# Mutating an antibody Fv against TusB

The target was protein TusB from Escherichia coli O157:H7: MLHTLHRSPWLTDFAALLRLLSEGDELLLLQDGVTAAVDGNRYLESLRNAPIKVYALNEDLIARGLTGQISNDIIPIDYTDFVRLTVKHSGQMAW

The starting Fv, numbered sequentially along each chain, was: VH: EVTLKESGPALVKPTQTLTLTCTFSGFSNSKSGIRVGWIRQPPGKALEWLANIFGDDRKHYNPSLKNRLTISKDTSKNQVVLTMTNMDPVDTATYYCARIGNYYFDVWGQGTMVTVSS VL: DIQMTQSPSSLSASVGDRVTITCLASEDLFKGFAWYQQKPGKAPKLLIYASSYLQSGVPSRFSGSGSGTDYTLTISSLQPEDFATYYCQQNESYILTFGGGTKVEIK

The predicted pose of the binder on its target:
Amino acid sequence: MLHTLHRSPWLTDFAALLRLLSEGDELLLLQDGVTAAVDGNRYLESLRNAPIKVYALNEDLIARGLTGQISNDIIPIDYTDFVRLTVKHSGQMAW
Amino acid sequence: EVTLKESGPALVKPTQTLTLTCTFSGFSNSKSGIRVGWIRQPPGKALEWLANIFGDDRKHYNPSLKNRLTISKDTSKNQVVLTMTNMDPVDTATYYCARIGNYYFDVWGQGTMVTVSS
Amino acid sequence: DIQMTQSPSSLSASVGDRVTITCLASEDLFKGFAWYQQKPGKAPKLLIYASSYLQSGVPSRFSGSGSGTDYTLTISSLQPEDFATYYCQQNESYILTFGGGTKVEIK
């Protein structure tokens, strides 16, 4: 399952997101959701306790001026990578 | 700075159980939680992954060895422990622990040599 | 399991040479691919992560490329300190696998 976070994590039921993460799931941060990638935030710490990979769309980071503030634990990806990531998973869940 | 160090016996007899401890430091400066794996390397041979443990206590094992491996952690001691049962001379190797960054094994211990011999 | 086939198993090269090492995965990978360097008697060191990103402190003469099943590590101008064994690794699956290694020797 690919989870996508579209809103800032404090505007989303992040606890529900964490409960629904299963082995093999991945998280993509999009739009305002890329704010969860900012280094030192507590939402990132919760994700790091689980065996999942977290990506952020680089275009959304650039648009928000966040590229210099992103945790080293986040892999920035472009739109080509985004398409490939959506093909990799059989289903998606938006948050 | 993140560091890891392996400790355990240098010599184990066949059929005995190996217990290795990985003691780590500097993770308190990381807000990412505990993420540690074990890798071994027989002399002159390739790297072989053994097991991973994560901060939520999820664990993954090399399927070829999973009946012999147990990984656990003690967060109060900054330790991860690997147990491997029924040791055989073919298990002679250098054993490493390493931090699992999102970049995977980004920090490694120096390794500890384990010889399995009668 | 995803098998990683690394080639060549060894090579000899001179300082200043361009060196290329190849790794083939048995199934498509996304970003779960890394290259490691190991010098004799030392622990491995992460060089390249997410197929093409340089780890901090790694010289720019190292580069990673590839996608899907085919991956390449390139050293643009071999230096004496690059004499080592190189391993590819997939971490796309939670069952991790390494390539067999490529030993780079001085000619």

All structures and binding effects described here were predicted by computation, and none was measured in an experiment.

## Heavy R58T/Y104F

Heavy R58T/Y104F was predicted to strengthen binding. In CDR-H2, heavy R58 had lain against target P51 and hydrogen-bonded to the backbone of target L21. Threonine kept only the proline contact, suggesting that a short, uncharged side chain sufficed. Heavy position 104 made no lasting target contact as either residue, but neighboring Y103 shifted its packing from target N72 to I52 and K53. Either mutation could have been responsible, and both entered the parent sequence.

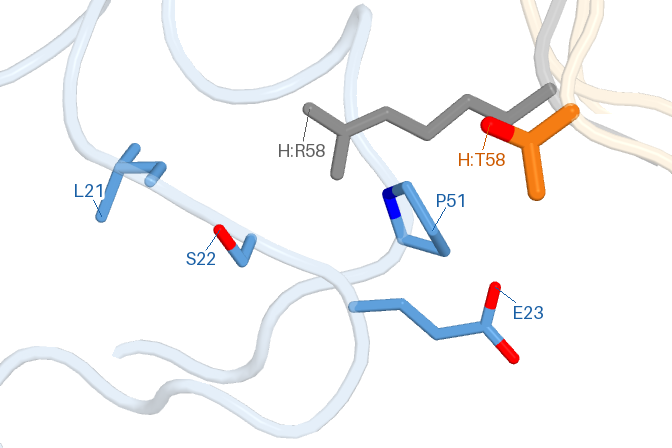
Heavy R58T near target L21, S22, E23 and P51, with the old side chain gray, the new one orange and target residues blue. Only one of the repeated predictions is pictured each time, with dashes for its possible hydrogen bonds; the discussion ignores those that don't recur across predictions.

## Heavy N102T and light Y53N

The mutant carrying heavy N102T and light Y53N was predicted to bind about as well as the parent sequence. Heavy T102 gave up a hydrogen bond to the target N72 backbone while resting against target D73 and I75. Light N53 lost the tyrosine's bond to the target P76 backbone. New bonds from heavy S30 and S32 to target E45 may have compensated. Neither mutation was kept.

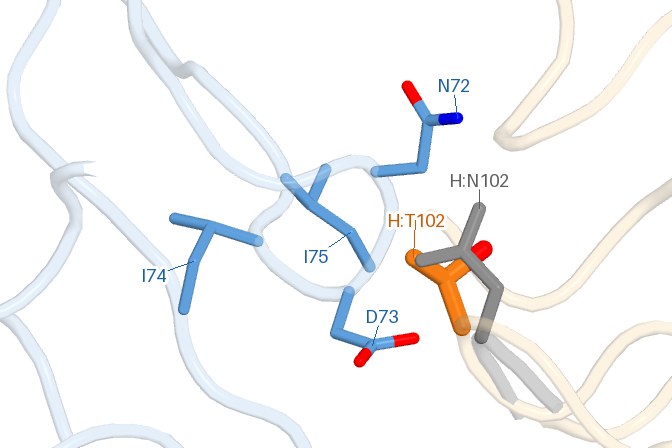
Heavy N102T beside target N72, D73, I74 and I75.

## Heavy D56N and light Y94L

Heavy D56N with light Y94L was computed to be neutral. Heavy N56 no longer packed against target N49 but preserved their backbone-to-backbone hydrogen bond, which requires no particular side chain. Light L94 leaned on target E23 as tyrosine had, so the aromatic ring appeared dispensable. The parent sequence was unchanged.

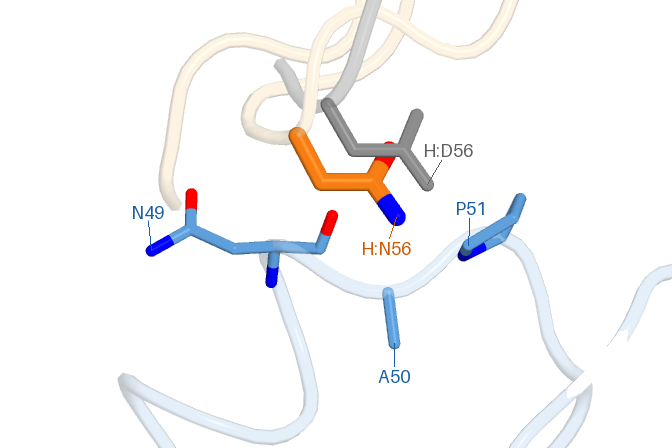
Heavy D56N with target N49, A50 and P51.

## Heavy N29K/K31L and light L29D/Y53L

With heavy N29K/K31L and light L29D/Y53L, the modelled interface deteriorated sharply. Light D29 traded a backbone hydrogen bond to target R84 for salt bridges with target K53 and K88, while light F30 lost its packing on target L85 and light K31 on target Y55. A hydrophobic residue at position 29 commonly anchors CDR-L1, so aspartate may have distorted the loop, although it was never tested alone. Both heavy mutations removed faint contacts with target E45, and light L53 replaced a hydrogen bond to target P76 with packing. The mutant was discarded.

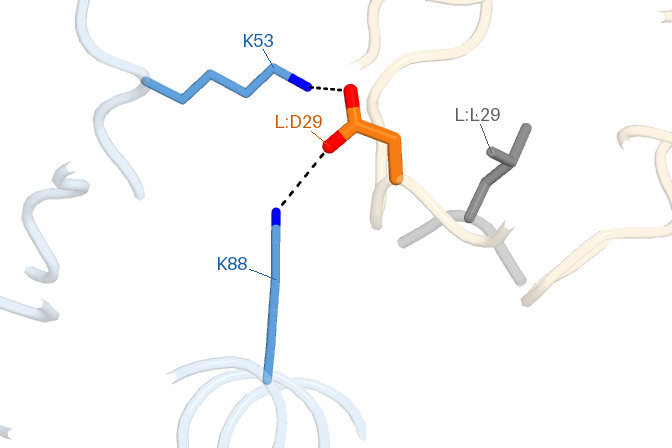
Light L29D with target K53 and K88.

## Heavy N29H/D56N/G101S and light Y53L

The predicted effect of heavy N29H/D56N/G101S with light Y53L was slightly positive. In CDR-H3, heavy S101 hydrogen-bonded to target D73, where glycine had made no stable contact. Light L53 again exchanged a hydrogen bond for packing on target P76. A hydroxyl suits a carboxylate and leucine suits a proline ring, so either may have helped. Meanwhile heavy H29 lost a faint contact with target E45, and heavy N56 only grazed target N49, A50 and P51. All four mutations joined the parent sequence.

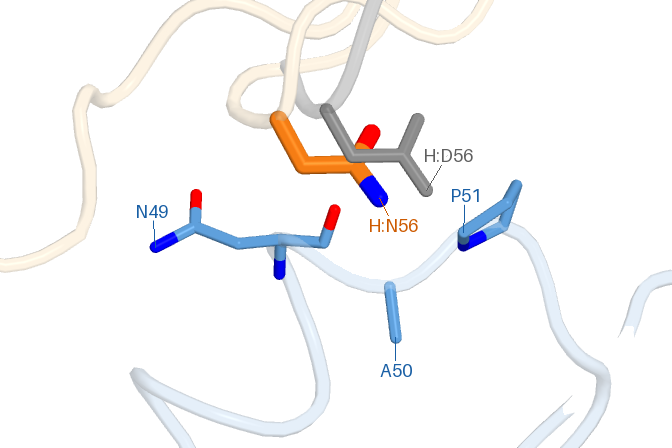
Heavy D56N alongside target N49, A50 and P51.

## Heavy S30N/R35W/F54V/Y103V

Heavy S30N/R35W/F54V/Y103V left predicted binding essentially unchanged. Heavy R35 had formed a salt bridge with target D73 while sitting close to the like charge of target R48. Tryptophan removed both the attraction and the repulsion, and lay against target R48 and P51. Heavy N30 gained a hydrogen bond to target D73, and heavy V54 still covered target P51, but heavy V103 lost the tyrosine's hold on target P51 and most of its contact with K53. Gains and losses apparently cancelled, and the set was dropped.

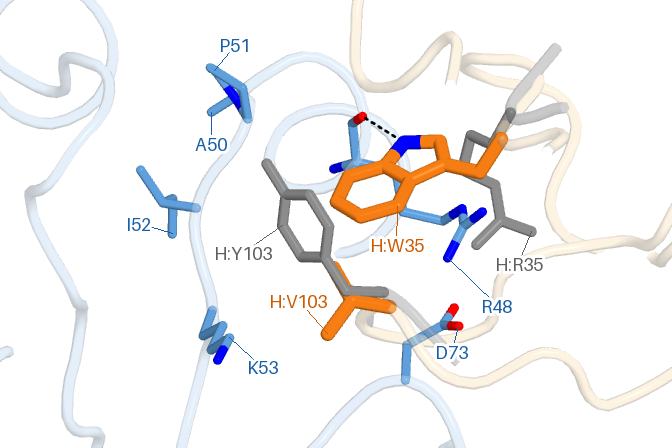
Heavy R35W/Y103V among target R48, A50, P51, I52, K53 and D73.

## Heavy K31N

Heavy K31N was predicted to be harmless but brought no gain. The CDR-H1 lysine had only brushed target E45 and N49, and asparagine made no persistent contact, so there was probably little to lose. Lysine stayed in the parent sequence.

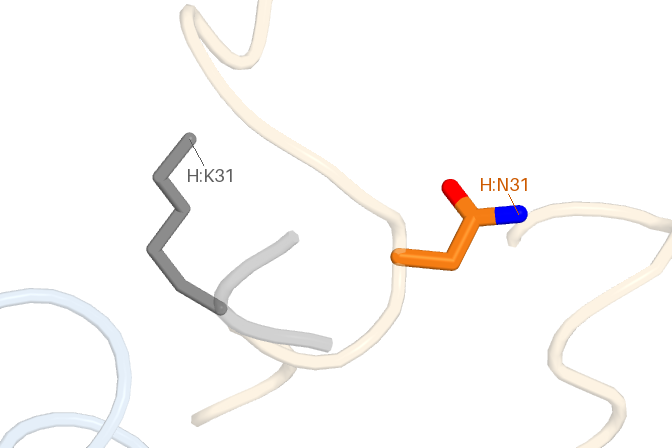
Heavy K31N, with the old binder overlaid on the new pose and no target residue near enough to draw.

## Heavy S32Q

The predicted effect of heavy S32Q was negligible. Serine had hydrogen-bonded to target N49, whereas the longer glutamine merely skimmed target R48. The backbone of heavy S30 and K31 found new bonds to target E45 and R48, suggesting that CDR-H1 could settle in several comparable ways. The mutation was not adopted.

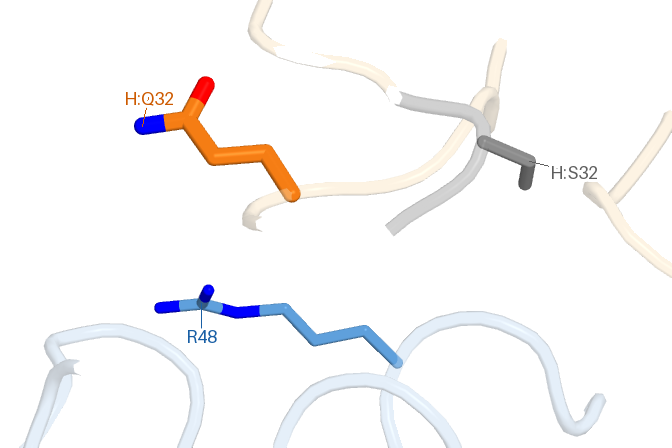
Heavy S32Q near target R48, with the old binder overlaid on the new pose.

## Heavy K31F and light K31L

Combining heavy K31F with light K31L made little difference to computed binding. Light K31 had formed a salt bridge with target D81 and lain along target Y55 and I75, though near the positive target R84. Leucine retained only the Y55 contact. Heavy F31 replaced marginal contacts with packing on target G40 and N41 and a backbone bond to target R48, possibly masking a loss on the light chain. Neither mutation was carried forward.

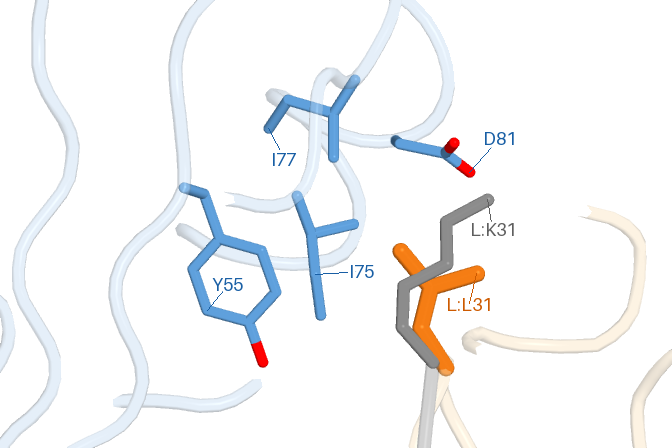
Light K31L with target Y55, I75, I77 and D81.

## Heavy G55M/H60Q/Y103F and light F30H

Heavy G55M/H60Q/Y103F with light F30H was predicted to weaken binding. Light F30 had nestled among target Y55, D81, R84 and L85, but histidine met only target R84 and K88. The smaller, more polar ring plausibly suited this partly hydrophobic patch less well, although the heavy mutations could also have contributed. Heavy F103 lacked the hydroxyl for bonding to the target P51 backbone, heavy Q60 kept a hydrogen bond but no packing with target E23, and heavy M55 added packing on target N49. The parent sequence was retained.

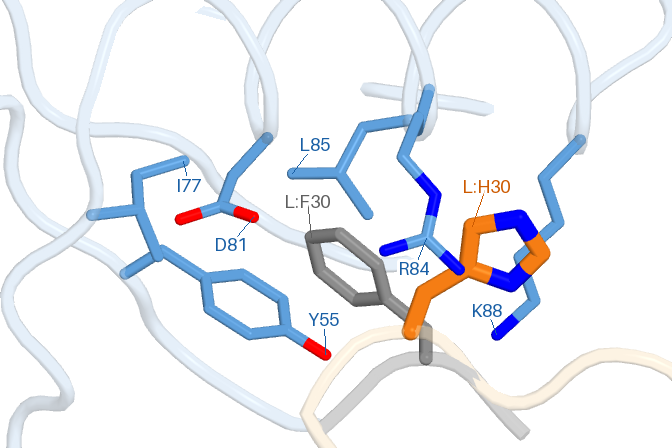
Light F30H among target Y55, I77, D81, R84, L85 and K88.

## Heavy S32N/N56Y/N102T and light N91W

The modelled interface neither improved nor deteriorated appreciably with heavy S32N/N56Y/N102T and light N91W. The large ring of heavy Y56 spread over target S46, N49 and A50, where asparagine had made little contact. Against this, heavy N32 lost the bond to target N49, heavy T102 lost packing on target K53 and I75, and light W91 kept only its backbone bond to target K53. These changes seemed to balance, and none was kept.

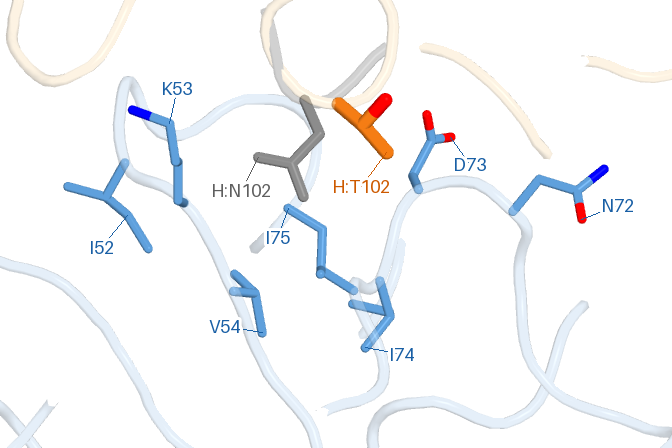
Heavy N102T with target I52 to V54 and N72 to I75.

## Light Y94R

Light Y94R was computed to be neither favorable nor unfavorable. Arginine maintained the packing on target E23 and added a salt bridge to it. Charge pairs often recover little more than the cost of shedding water, which may explain the lack of benefit, and some contacts elsewhere also lapsed. Tyrosine remained.

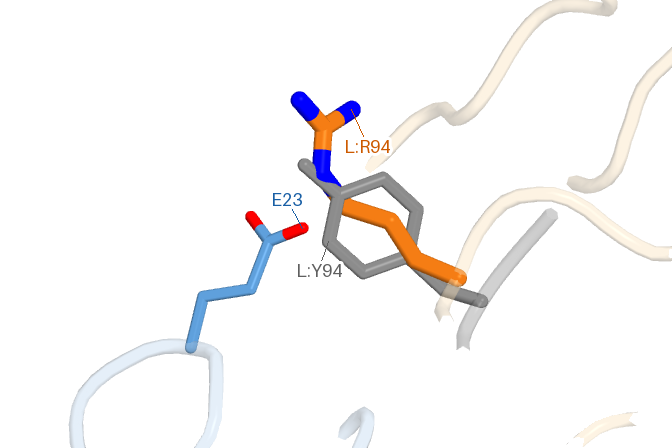
Light Y94R beside target E23.

## Heavy G33S/H60Q and light K31H/G32S

Predicted binding held level with heavy G33S/H60Q and light K31H/G32S. Light H31 replaced the salt bridge to target D81 with a hydrogen bond and still touched target I75, perhaps preserving part of the lysine's role. Heavy S33 gained bonds to target E45 and N49, whereas heavy Q60 lost the bond to target E23. Light S32, like glycine, scarcely reached target K53. The mutant was set aside.

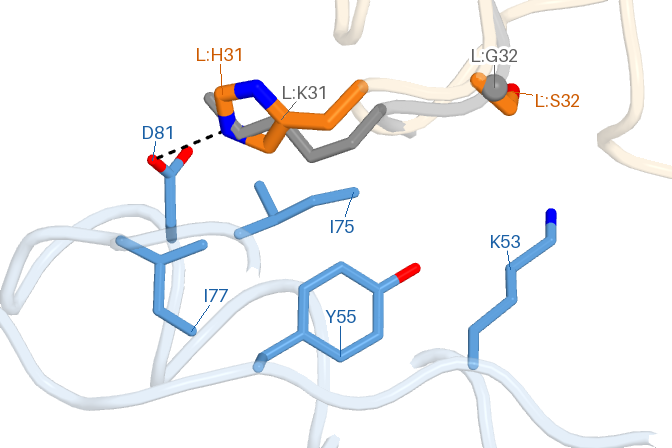
Light K31H/G32S near target K53, Y55, I75, I77 and D81.

## Light K31N

Light K31N was predicted to be harmful. Asparagine hydrogen-bonded to target Y55 but gave up the salt bridge with target D81 and the packing on target Y55, I75 and D81. Leucine and histidine had each retained some packing, so its complete loss may have mattered alongside the charge, though both had been accompanied by other mutations. The parent sequence kept lysine.

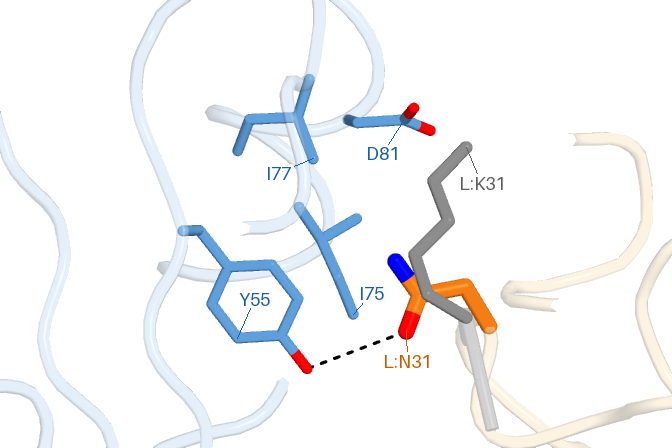
Light K31N with target Y55, I75, I77 and D81.

## Light N91G

The modelled interface improved with light N91G. In CDR-L3, asparagine had bonded to target K53 through both backbone and side chain, and glycine kept only the backbone bond. That local loss did not explain the gain. Removing the side chain may have let the Fv settle differently, since heavy K31 and I34 gained backbone bonds to target R48 and N49, respectively, and heavy F54 reached target A50. The mutation entered the parent sequence.

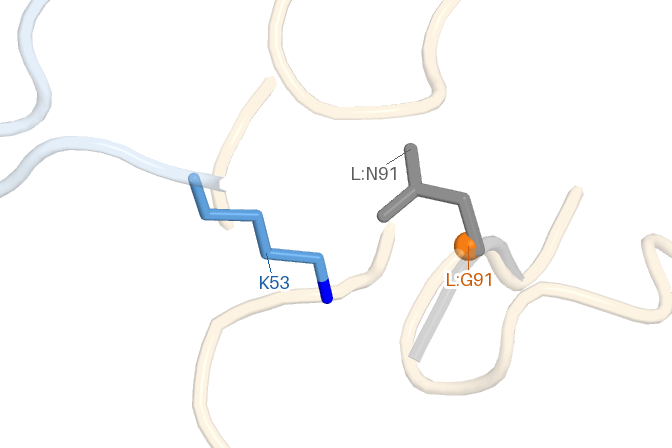
Light N91G beside target K53.

## Light A50V

Light A50V was computed to be unfavorable. Both alanine and valine rested against target I75, but in the mutant heavy N102 lost its packing on target K53, and heavy K31 lost contacts with target E45 and R48. The branched valine may have been too bulky for a close fit in CDR-L2, shifting other loops. Alanine was retained.

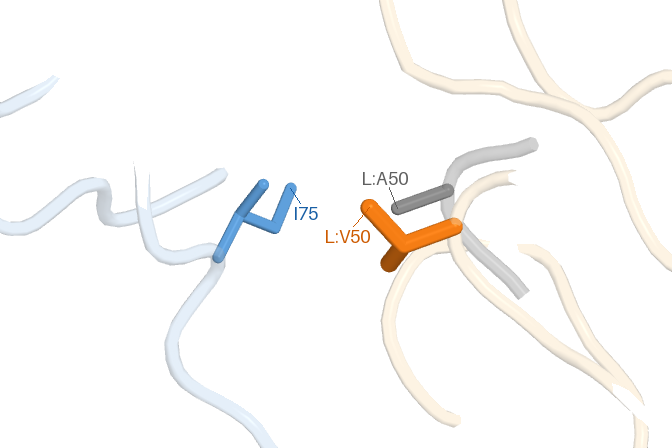
Light A50V beside target I75.

## Light Y94K

Light Y94K had no appreciable predicted effect. Like arginine, lysine kept the packing on target E23 and added a salt bridge. Heavy H60 lost its hydrogen bond to the same glutamate, so one polar partner may simply have displaced another. The mutation was not taken up.

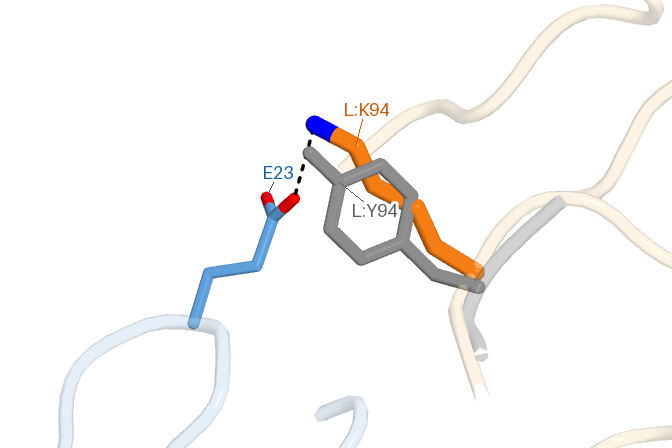
Light Y94K with target E23.

## Heavy S30K/F54H/Y103Q/D106N

Heavy S30K/F54H/Y103Q/D106N was predicted to leave binding much as it was. Heavy H54 covered target A50 and P51 as phenylalanine had, and heavy K30 remained at the fringe of target E45. Heavy Q103 lost the tyrosine's close contacts with target P51 and K53, while heavy N106 removed a negative charge near target D73. Relief of that repulsion may have offset the lost packing. The parent sequence stood.

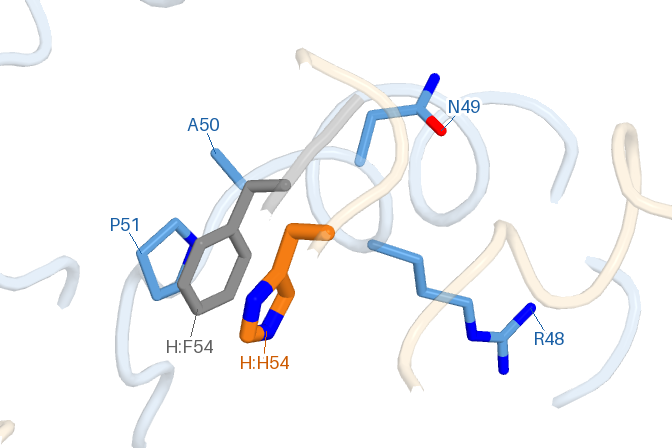
Heavy F54H near target R48, N49, A50 and P51.

## The final sequence

The best design was the light N91G mutant, which altogether carried heavy N29H/D56N/R58T/G101S/Y104F and light Y53L/N91G. It was predicted to bind far better than the starting Fv, and its interface was modelled with confidence.

Its sequence was: VH: EVTLKESGPALVKPTQTLTLTCTFSGFSHSKSGIRVGWIRQPPGKALEWLANIFGNDTKHYNPSLKNRLTISKDTSKNQVVLTMTNMDPVDTATYYCARISNYFFDVWGQGTMVTVSS VL: DIQMTQSPSSLSASVGDRVTITCLASEDLFKGFAWYQQKPGKAPKLLIYASSLLQSGVPSRFSGSGSGTDYTLTISSLQPEDFATYYCQQGESYILTFGGGTKVEIK

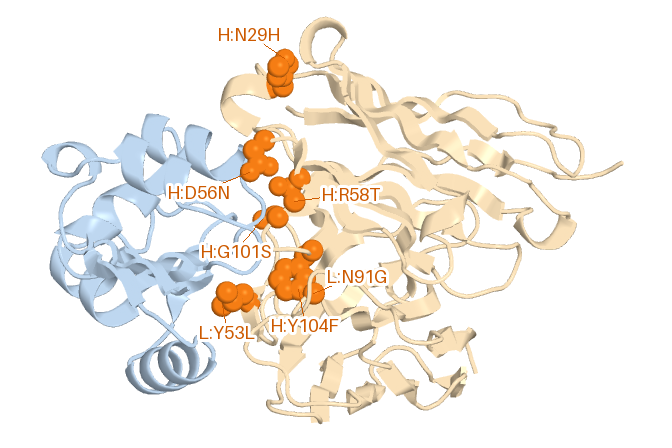
The whole final complex, with the target pale blue, the binder pale orange and side chains that differ from the start as orange spheres.

## What the predictions favored against TusB

On the light chain, the predictions favored a hydrophobic ring at position 30 against target Y55, D81, R84 and L85, and a long, positive side chain at 31 reaching target Y55 and D81. Small residues were preferred at light 50, facing target I75, and light 91, whose backbone bonded to target K53. Light L53 covered target P76, and light E92 paired with target K88.

On the heavy chain, the favored design surrounded target P51 with F54, T58 and Y103, held target N49 through backbone bonds, and offered target D73 the polar partners R35, S101 and N102. Several of these positions accepted substitutes in combined mutants, so their individual requirements were less certain.

The predictions argued directly against valine at light 50 and asparagine at light 31 and, from combined mutants only, against aspartate at light 29 and histidine at light 30. Extra salt bridges from light 94 to target E23 and single polar swaps in CDR-H1 brought no predicted gain.